The target is a helix-turn-helix transcriptional regulator from Actinomycetes, or possibly one domain of it. The binding site takes in the end of a helix, the loop that follows, neighbouring strands and the C-terminal tail.

Target sequence: MRLSQTETWLPQPDLARVDVGTVLQALSDPVRLRIVRLLDATGEGSCTTLDVPVKHSTVSHHLRTLRESGVLATRLVGNTRLSRLRKDELERRFPGLLTSVLAATPPVATPEPA

The binder is a nanobody with this starting sequence: QVQLVESGGGLVQAGDSLRLSCAASGRTDSVLAFAWFRQAPGKEREFVAAIFWYGDRTYYADSVRGRFTISKDNAKNTVNLRMNSLKSEDTAIYYCAASTSVTIRKISKPEQYDYWGQGTQVTVSS

Predicted starting complex, target first:
């Protein structure tokens, strides 16, 4: 049980029932791949904090696609949806898959100068 | 709704080490990142370091890279700044800040931080 009693998690598939092809298809889109790289860097993010070159409503659809494929989990905090990668579960179900995909992609953007 | 309290400041000699701590309380479950900023007299608030709360990524200003280490303890809701090899130029009030909305690109920008502590003084004498 988590310490916070305000968290609600959106539905997500049991990874034991997810085919690798479903995960690969979810990761094949350039925007979704960038979202995954950003979440790997930040741990969590929302449609407003993920810096991708599409509008927020499009980010929301991509986040739903990733959640429904088993790549990420989403929790509700008030009216905010916070997403994070299911890294440990993906590694157990598909050893090396996420790590290899991330290693093959360009790094996330660097911070602007102070 | 988020309260931040810094501690660990003080007067030290150049070359010494110091550890700052930031205790977070309140509605911290949506905080994405914590940062340390500092402000010397007559200067603008300057970015020092930042860490993503649920990730492992850290960021540092060039002036402190290699000398300062930001870390976190999620169980205690604390963020720490270990400062080694202190210089007189490090003299400042150090502020802990938290953001629910900051991006990697804007991690060093003070306007991206929603919550601020009162600050703790660090003075480095020669």
């Amino acid at each position: 049980m988590r310490l916070s009693q305000t968290e609600t998690w959106l539905p997500q598939p049991d990874l034991a029932r997810v085919d690798v092809g479903t995960v690969l298809q979810a990761l094949s889109d350039p925007v979704r791949l960038r979202i995954v790289r950003l979440l790997d860097a930040t741990g969590e993010g929302s449609c407003t904090t993920l810096d991708v070159p599409v509008k927020h409503s499009t980010v929301s659809h991509h986040l739903r696609t990733l959640r429904e494929s088993g790549v990420l989990a989403t929790r509700l905090v008030g009216n905010t949806r916070l997403s994070r990668l299911r890294k440990d579960e993906l590694e157990r179900r598909f050893p090396g898959l996420l790590t290899s995909v991330l290693a093959a992609t360009p790094p996330v953007a660097t911070p602007e100068p102070a | 709704q988020v309260q931040l309290v810094e501690s660990g400041g003080g007067l030290v000699q150049a070359g010494d080490s110091l550890r700052l701590s930031c205790a977070a309380s309140g509605r911290t479950d949506s905080v994405l990142a914590f940062a340390w900023f500092r402000q010397a007299p007559g200067k603008e608030r300057e970015f020092v370091a930042a860490i993503f709360w649920y990730g492992d990524r850290t960021y540092y200003a060039d002036s402190v890279r290699g000398r300062f280490t930001i870390s976190k303890d999620n169980a205690k809701n604390t963020v720490n700044l270990r400062m080694n090899s202190l210089k007189s130029e490090d003299t400042a009030i150090y502020y802990c800040a938290a953001s629910t909305s900051v991006t990697i690109r804007k991690i060093s920008k003070p306007e991206q931080y929603d919550y601020w502590g009162q600050g703790t003084q660090v003075t480095v004498s020669s």

Residues are numbered sequentially along each chain, not by an antibody scheme. Every structure and effect described here comes from computational prediction rather than measurement. Each mutant is made from the running best, initially the starting design, and compared with it.

## Mutant 1: R105Q

The swap R105Q, in the binder's CDR3 loop, scores far below the starting design. Arginine forms a salt bridge with target D51 and both packs against target E112 and shares a backbone hydrogen bond with it. Glutamine keeps the backbone bond and still touches D51, but cannot pair with its charge, which probably explains the drop.

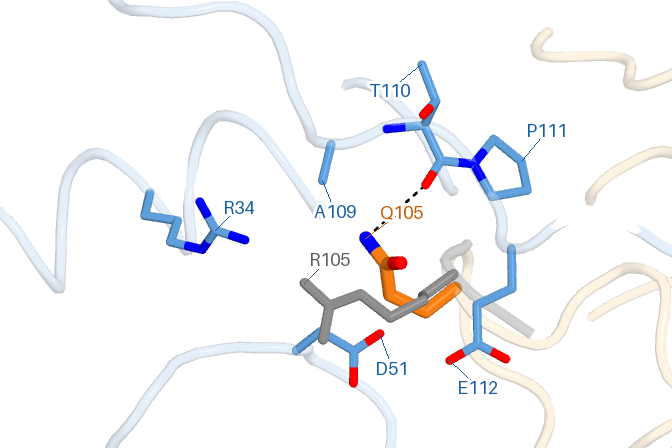
R105Q, with the old side chain in gray, the new one in orange and target residues, including D51 and E112, in blue. These views use one predicted model apiece and draw its polar contacts as dashes; only those that persist from model to model count as bonds in the text.

## Mutant 2: R105N

With R105N, predicted affinity is far lower. The short asparagine retains only the backbone bond to target E112, and binder K106 also loses its packing and salt bridge with that residue. The backbone bond alone seems insufficient here.

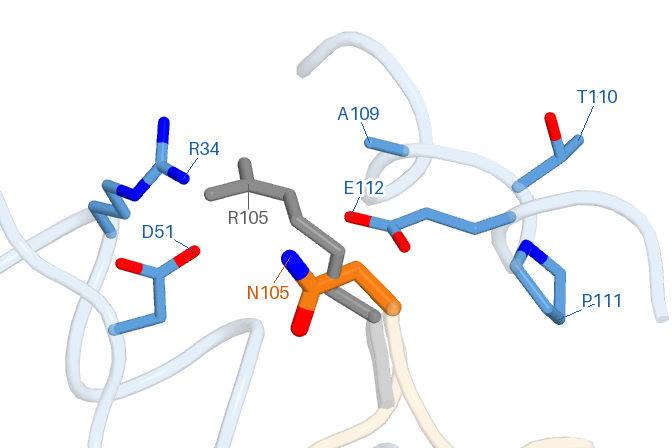
R105N with nearby target residues, including D51 and E112.

## Mutant 3: S108P

The CDR3 swap S108P ranks far worse. Serine hydrogen-bonds to the backbone of target E112 and rests against target A114, whereas the mutant cannot be placed reliably on the target. Proline restricts the backbone and may distort the loop.

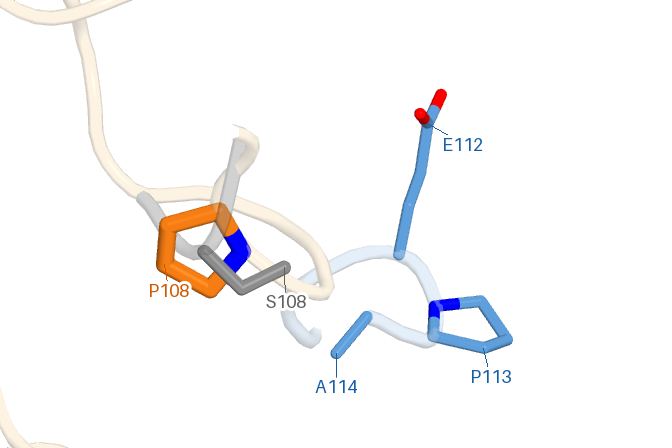
S108P laid onto the earlier pose, beside target E112, P113 and A114.

## Mutant 4: L32D

In CDR1, L32D is predicted to bind far worse. Leucine lies against target E44 and T49; with aspartate, no dependable binding arrangement emerges. The swap plausibly removes nonpolar packing while bringing a negative charge toward a glutamate.

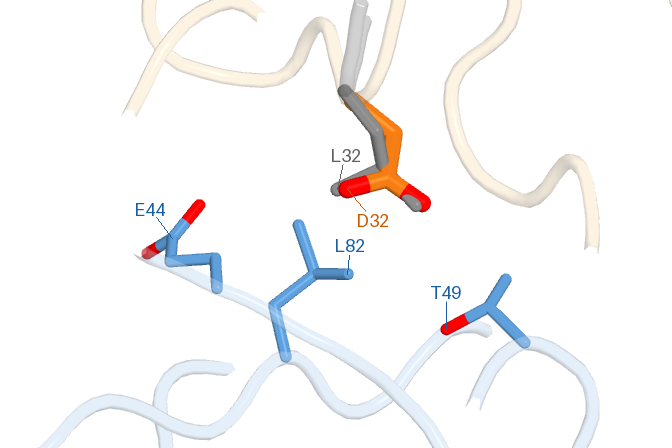
L32D with target E44, T49 and L82.

## Mutant 5: K109L

K109L, in CDR3, scores below the running best. Lysine donates a hydrogen bond to the backbone of target P113, while leucine only grazes target E112. Binder S108 also loses contact with target A114, suggesting a looser hold on the tail.

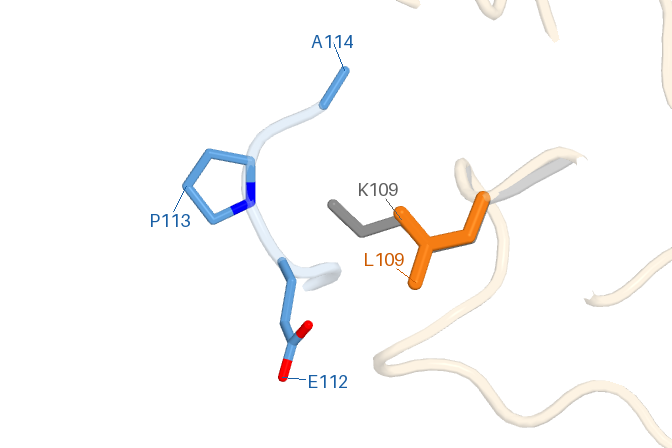
K109L beside target E112, P113 and A114.

## Mutant 6: T103E

Predicted affinity is far lower for the CDR3 swap T103E. Threonine sits against target T49, but glutamate lies against the similarly charged target D51. Repulsion likely outweighs the contacts gained elsewhere, including a hydrogen bond from binder Y54 to target R75.

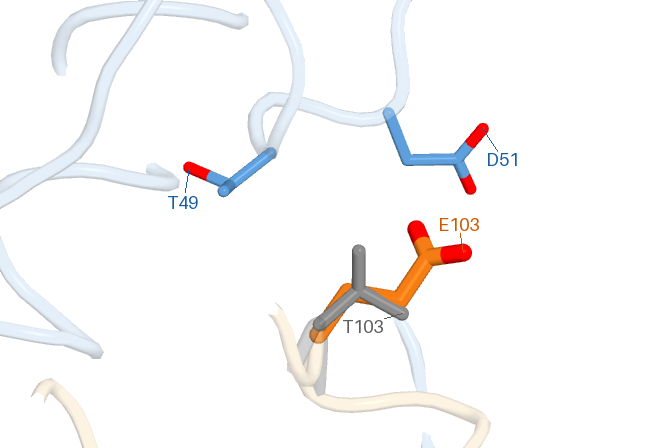
T103E with target T49 and D51.

## Mutant 7: L32K

L32K ranks far worse than the running best. Leucine's packing against target E44 and T49 gives way to an uncertain pose, even though lysine could in principle pair with E44. Since both charges fare badly, this position appears to need nonpolar contact.

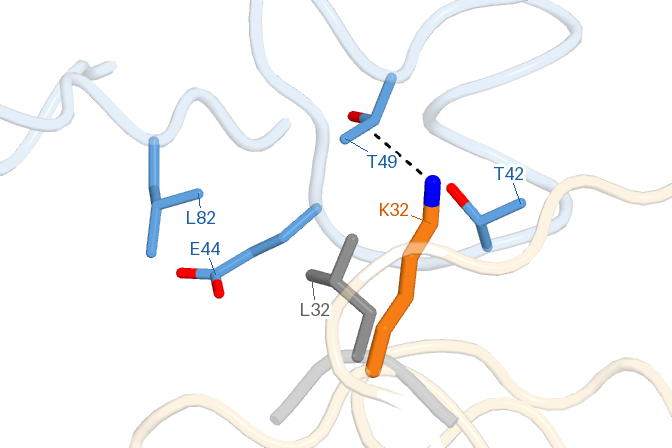
L32K among target T42, E44, T49 and L82.

## Mutant 8: Y54F

The CDR2 swap Y54F scores about level with the running best and is not kept. Phenylalanine covers target G43 and E44 as tyrosine does, so the hydroxyl seems dispensable. Binder I104 loses contact with target V108 at no evident cost.

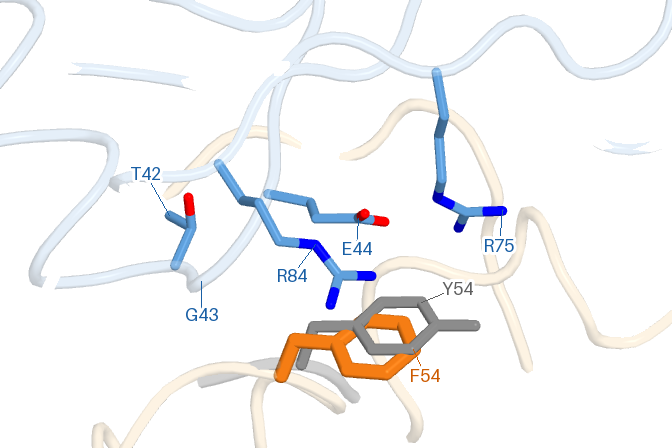
Y54F near target G43, E44, R75 and R84.

## Mutant 9: F52Q

F52Q, also in CDR2, is predicted to bind far worse. The phenyl ring rests on target T42 at the helix end, and the glutamine mutant has no well-defined placement. A flexible polar side chain is probably a poor substitute for that flat, nonpolar surface.

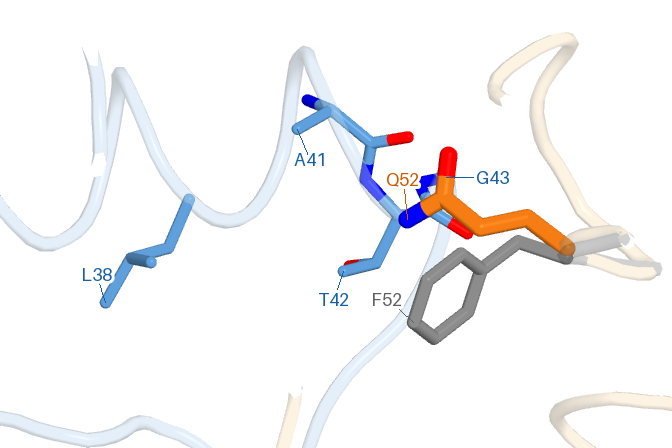
F52Q laid onto the earlier pose, with target L38, A41, T42 and G43.

## Mutant 10: Y54N

Y54N scores far below the running best. Without the ring against target G43 and E44, the binder's position becomes uncertain. Given that phenylalanine is tolerated, asparagine may simply be too short to supply the packing.

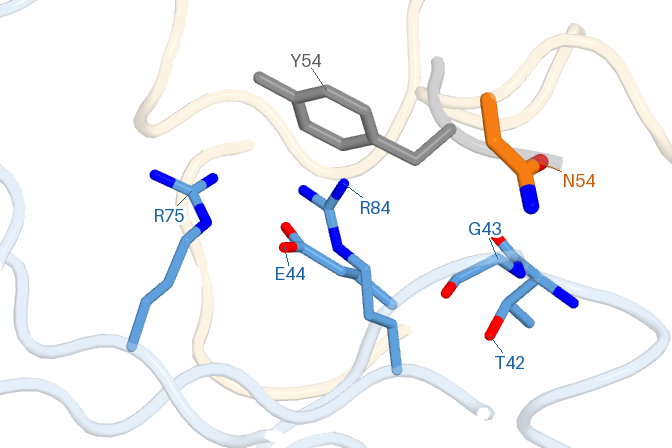
Y54N laid onto the earlier pose, near target G43, E44, R75 and R84.

## Mutant 11: Y54R

Y54R ranks better and becomes the running best. Arginine preserves the packing against target G43 and E44 and adds a salt bridge to E44. Its length and charge apparently outweigh its proximity to the positive target residues R75 and R84. Binder I104 again loses contact with target V108.

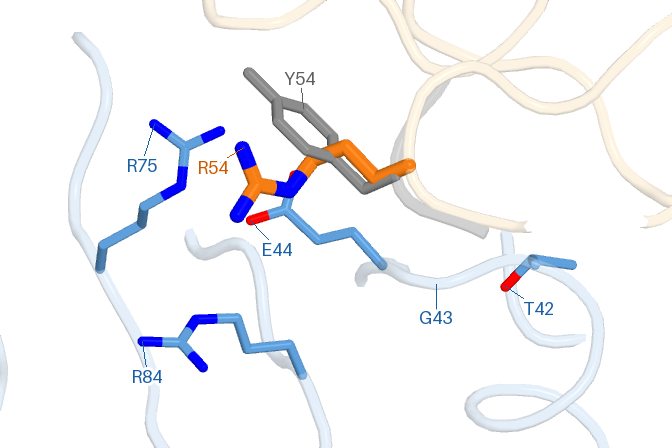
Y54R with target G43, E44, R75 and R84.

## Mutant 12: F52R

Added to the design carrying Y54R, F52R gives a far lower predicted affinity. The ring's contact with target T42 is replaced by no trustworthy pose at all. Together with F52Q, this suggests a need for nonpolar or aromatic character that size alone does not meet.

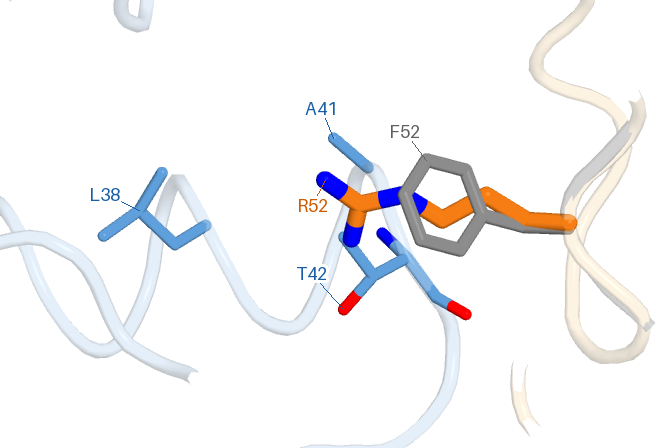
F52R laid onto the earlier pose, beside target L38, A41 and T42.

## Mutant 13: S108A

S108A leaves predicted affinity essentially unchanged, and serine stays. Alanine keeps the contact with target A114 but gives up the hydrogen bond to the backbone of target E112. That bond therefore seems to matter little, and proline's earlier penalty more likely reflects its shape or backbone constraint.

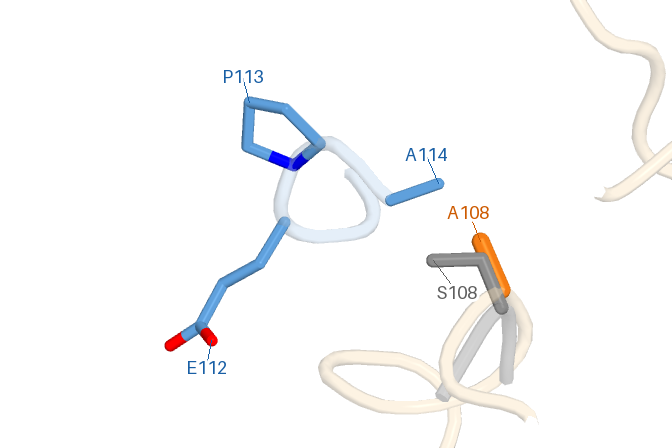
S108A beside target E112, P113 and A114.

## Mutant 14: I104L

The CDR3 swap I104L scores above the running best and is carried forward with Y54R. Isoleucine touches target T42 and P111, whereas leucine reaches target L38 in the helix and V108 in the tail. Binder framework residue F47 also gains contact with target A114. The two side chains are the same size but branch differently, so the gain probably comes from shape.

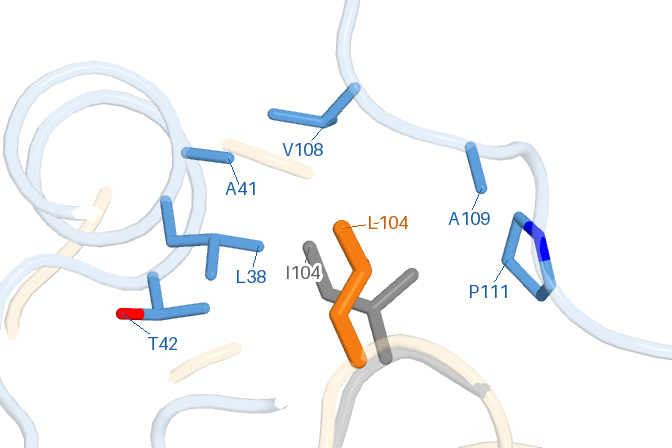
I104L among target residues including L38, T42, V108 and P111.

## Mutant 15: R54N

R54N is predicted to bind far worse than the running best. Arginine lies along target G43 and E44, but asparagine makes no consistent contact. The binder shifts, and its S108 loses the hydrogen bond to target E112. As with Y54N, insufficient reach is a likely cause.

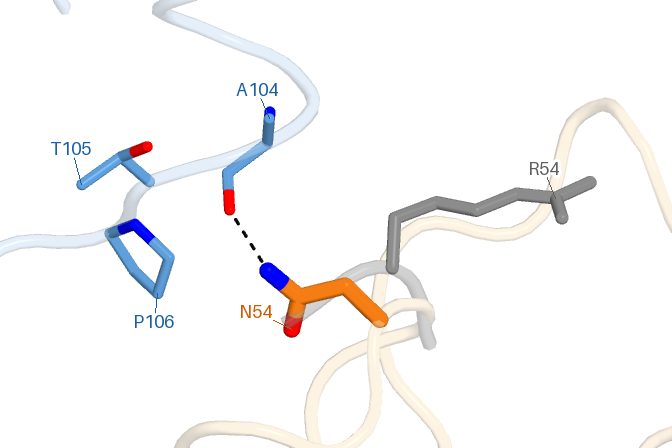
R54N with the old binder laid onto the new pose, near target A104, T105 and P106.

## Mutant 16: R105T

R105T ranks worse. In the running best, arginine forms salt bridges with both target D51 and E112. Threonine keeps the backbone bond to E112 and touches target A109, but loses both bridges. As with glutamine and asparagine, the missing charge is the probable cost.

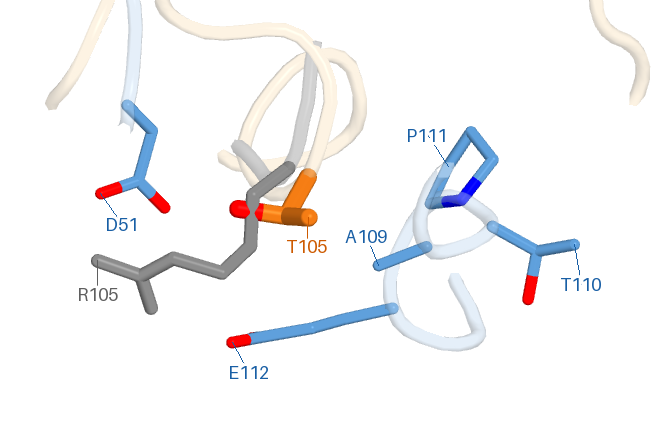
R105T near target D51, A109 and E112.

## Mutant 17: R54A

Predicted affinity is far lower with R54A. Arginine's packing against target G43 and E44 dwindles to a faint contact with E44, and the binder changes position. A small nonpolar residue thus fares poorly, as a small polar one does, supporting a need for length or bulk.

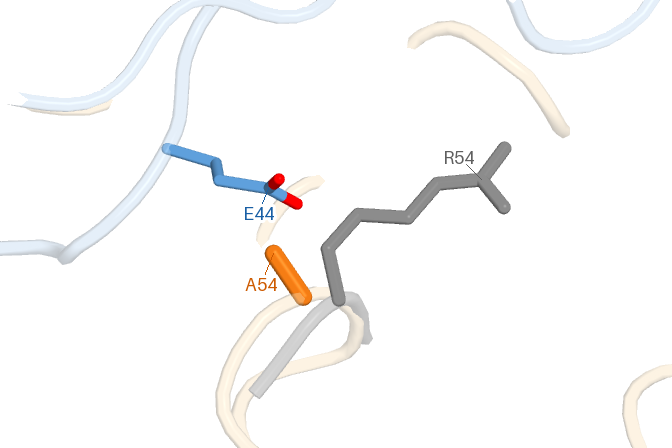
R54A with the old binder laid onto the new pose, beside target E44.

## What the target wants from a binder

The best design overall carries Y54R and I104L. It ranks far better than the starting design, and its interface is predicted with confidence.

Final sequence: QVQLVESGGGLVQAGDSLRLSCAASGRTDSVLAFAWFRQAPGKEREFVAAIFWRGDRTYYADSVRGRFTISKDNAKNTVNLRMNSLKSEDTAIYYCAASTSVTLRKISKPEQYDYWGQGTQVTVSS

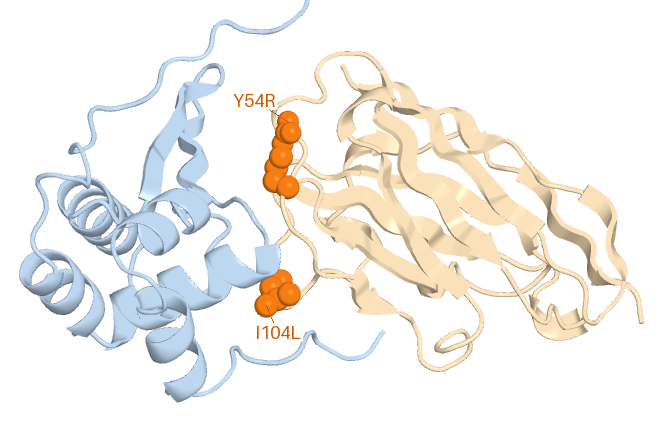
The final complex, with the target in pale blue, the binder in pale orange and the side chains changed by Y54R and I104L as orange spheres.

Around the target's helix end and following loop, the predictions favor substantial packing from binder positions 32, 52 and 54. Leucine suits position 32, against target E44 and T49, and phenylalanine suits position 52, against target T42. Position 54 needs a large side chain over target G43 and E44. Aromatic rings serve and arginine ranks best, although its salt bridge to E44 is absent from the final model, so charge pairing may not be the whole explanation.

In CDR3, the predictions favor leucine at 104, contacting target L38 and V108, and arginine at 105, pairing with target D51 and E112. Lysine at binder position 109 is preferred to leucine, probably for its hydrogen bond to the tail's backbone, while position 108 accepts serine or alanine.

The predictions argue against charged residues at binder position 32, polar replacements at 52, short side chains at 54, a negative charge at 103, loss of the positive charge at 105 and proline at 108.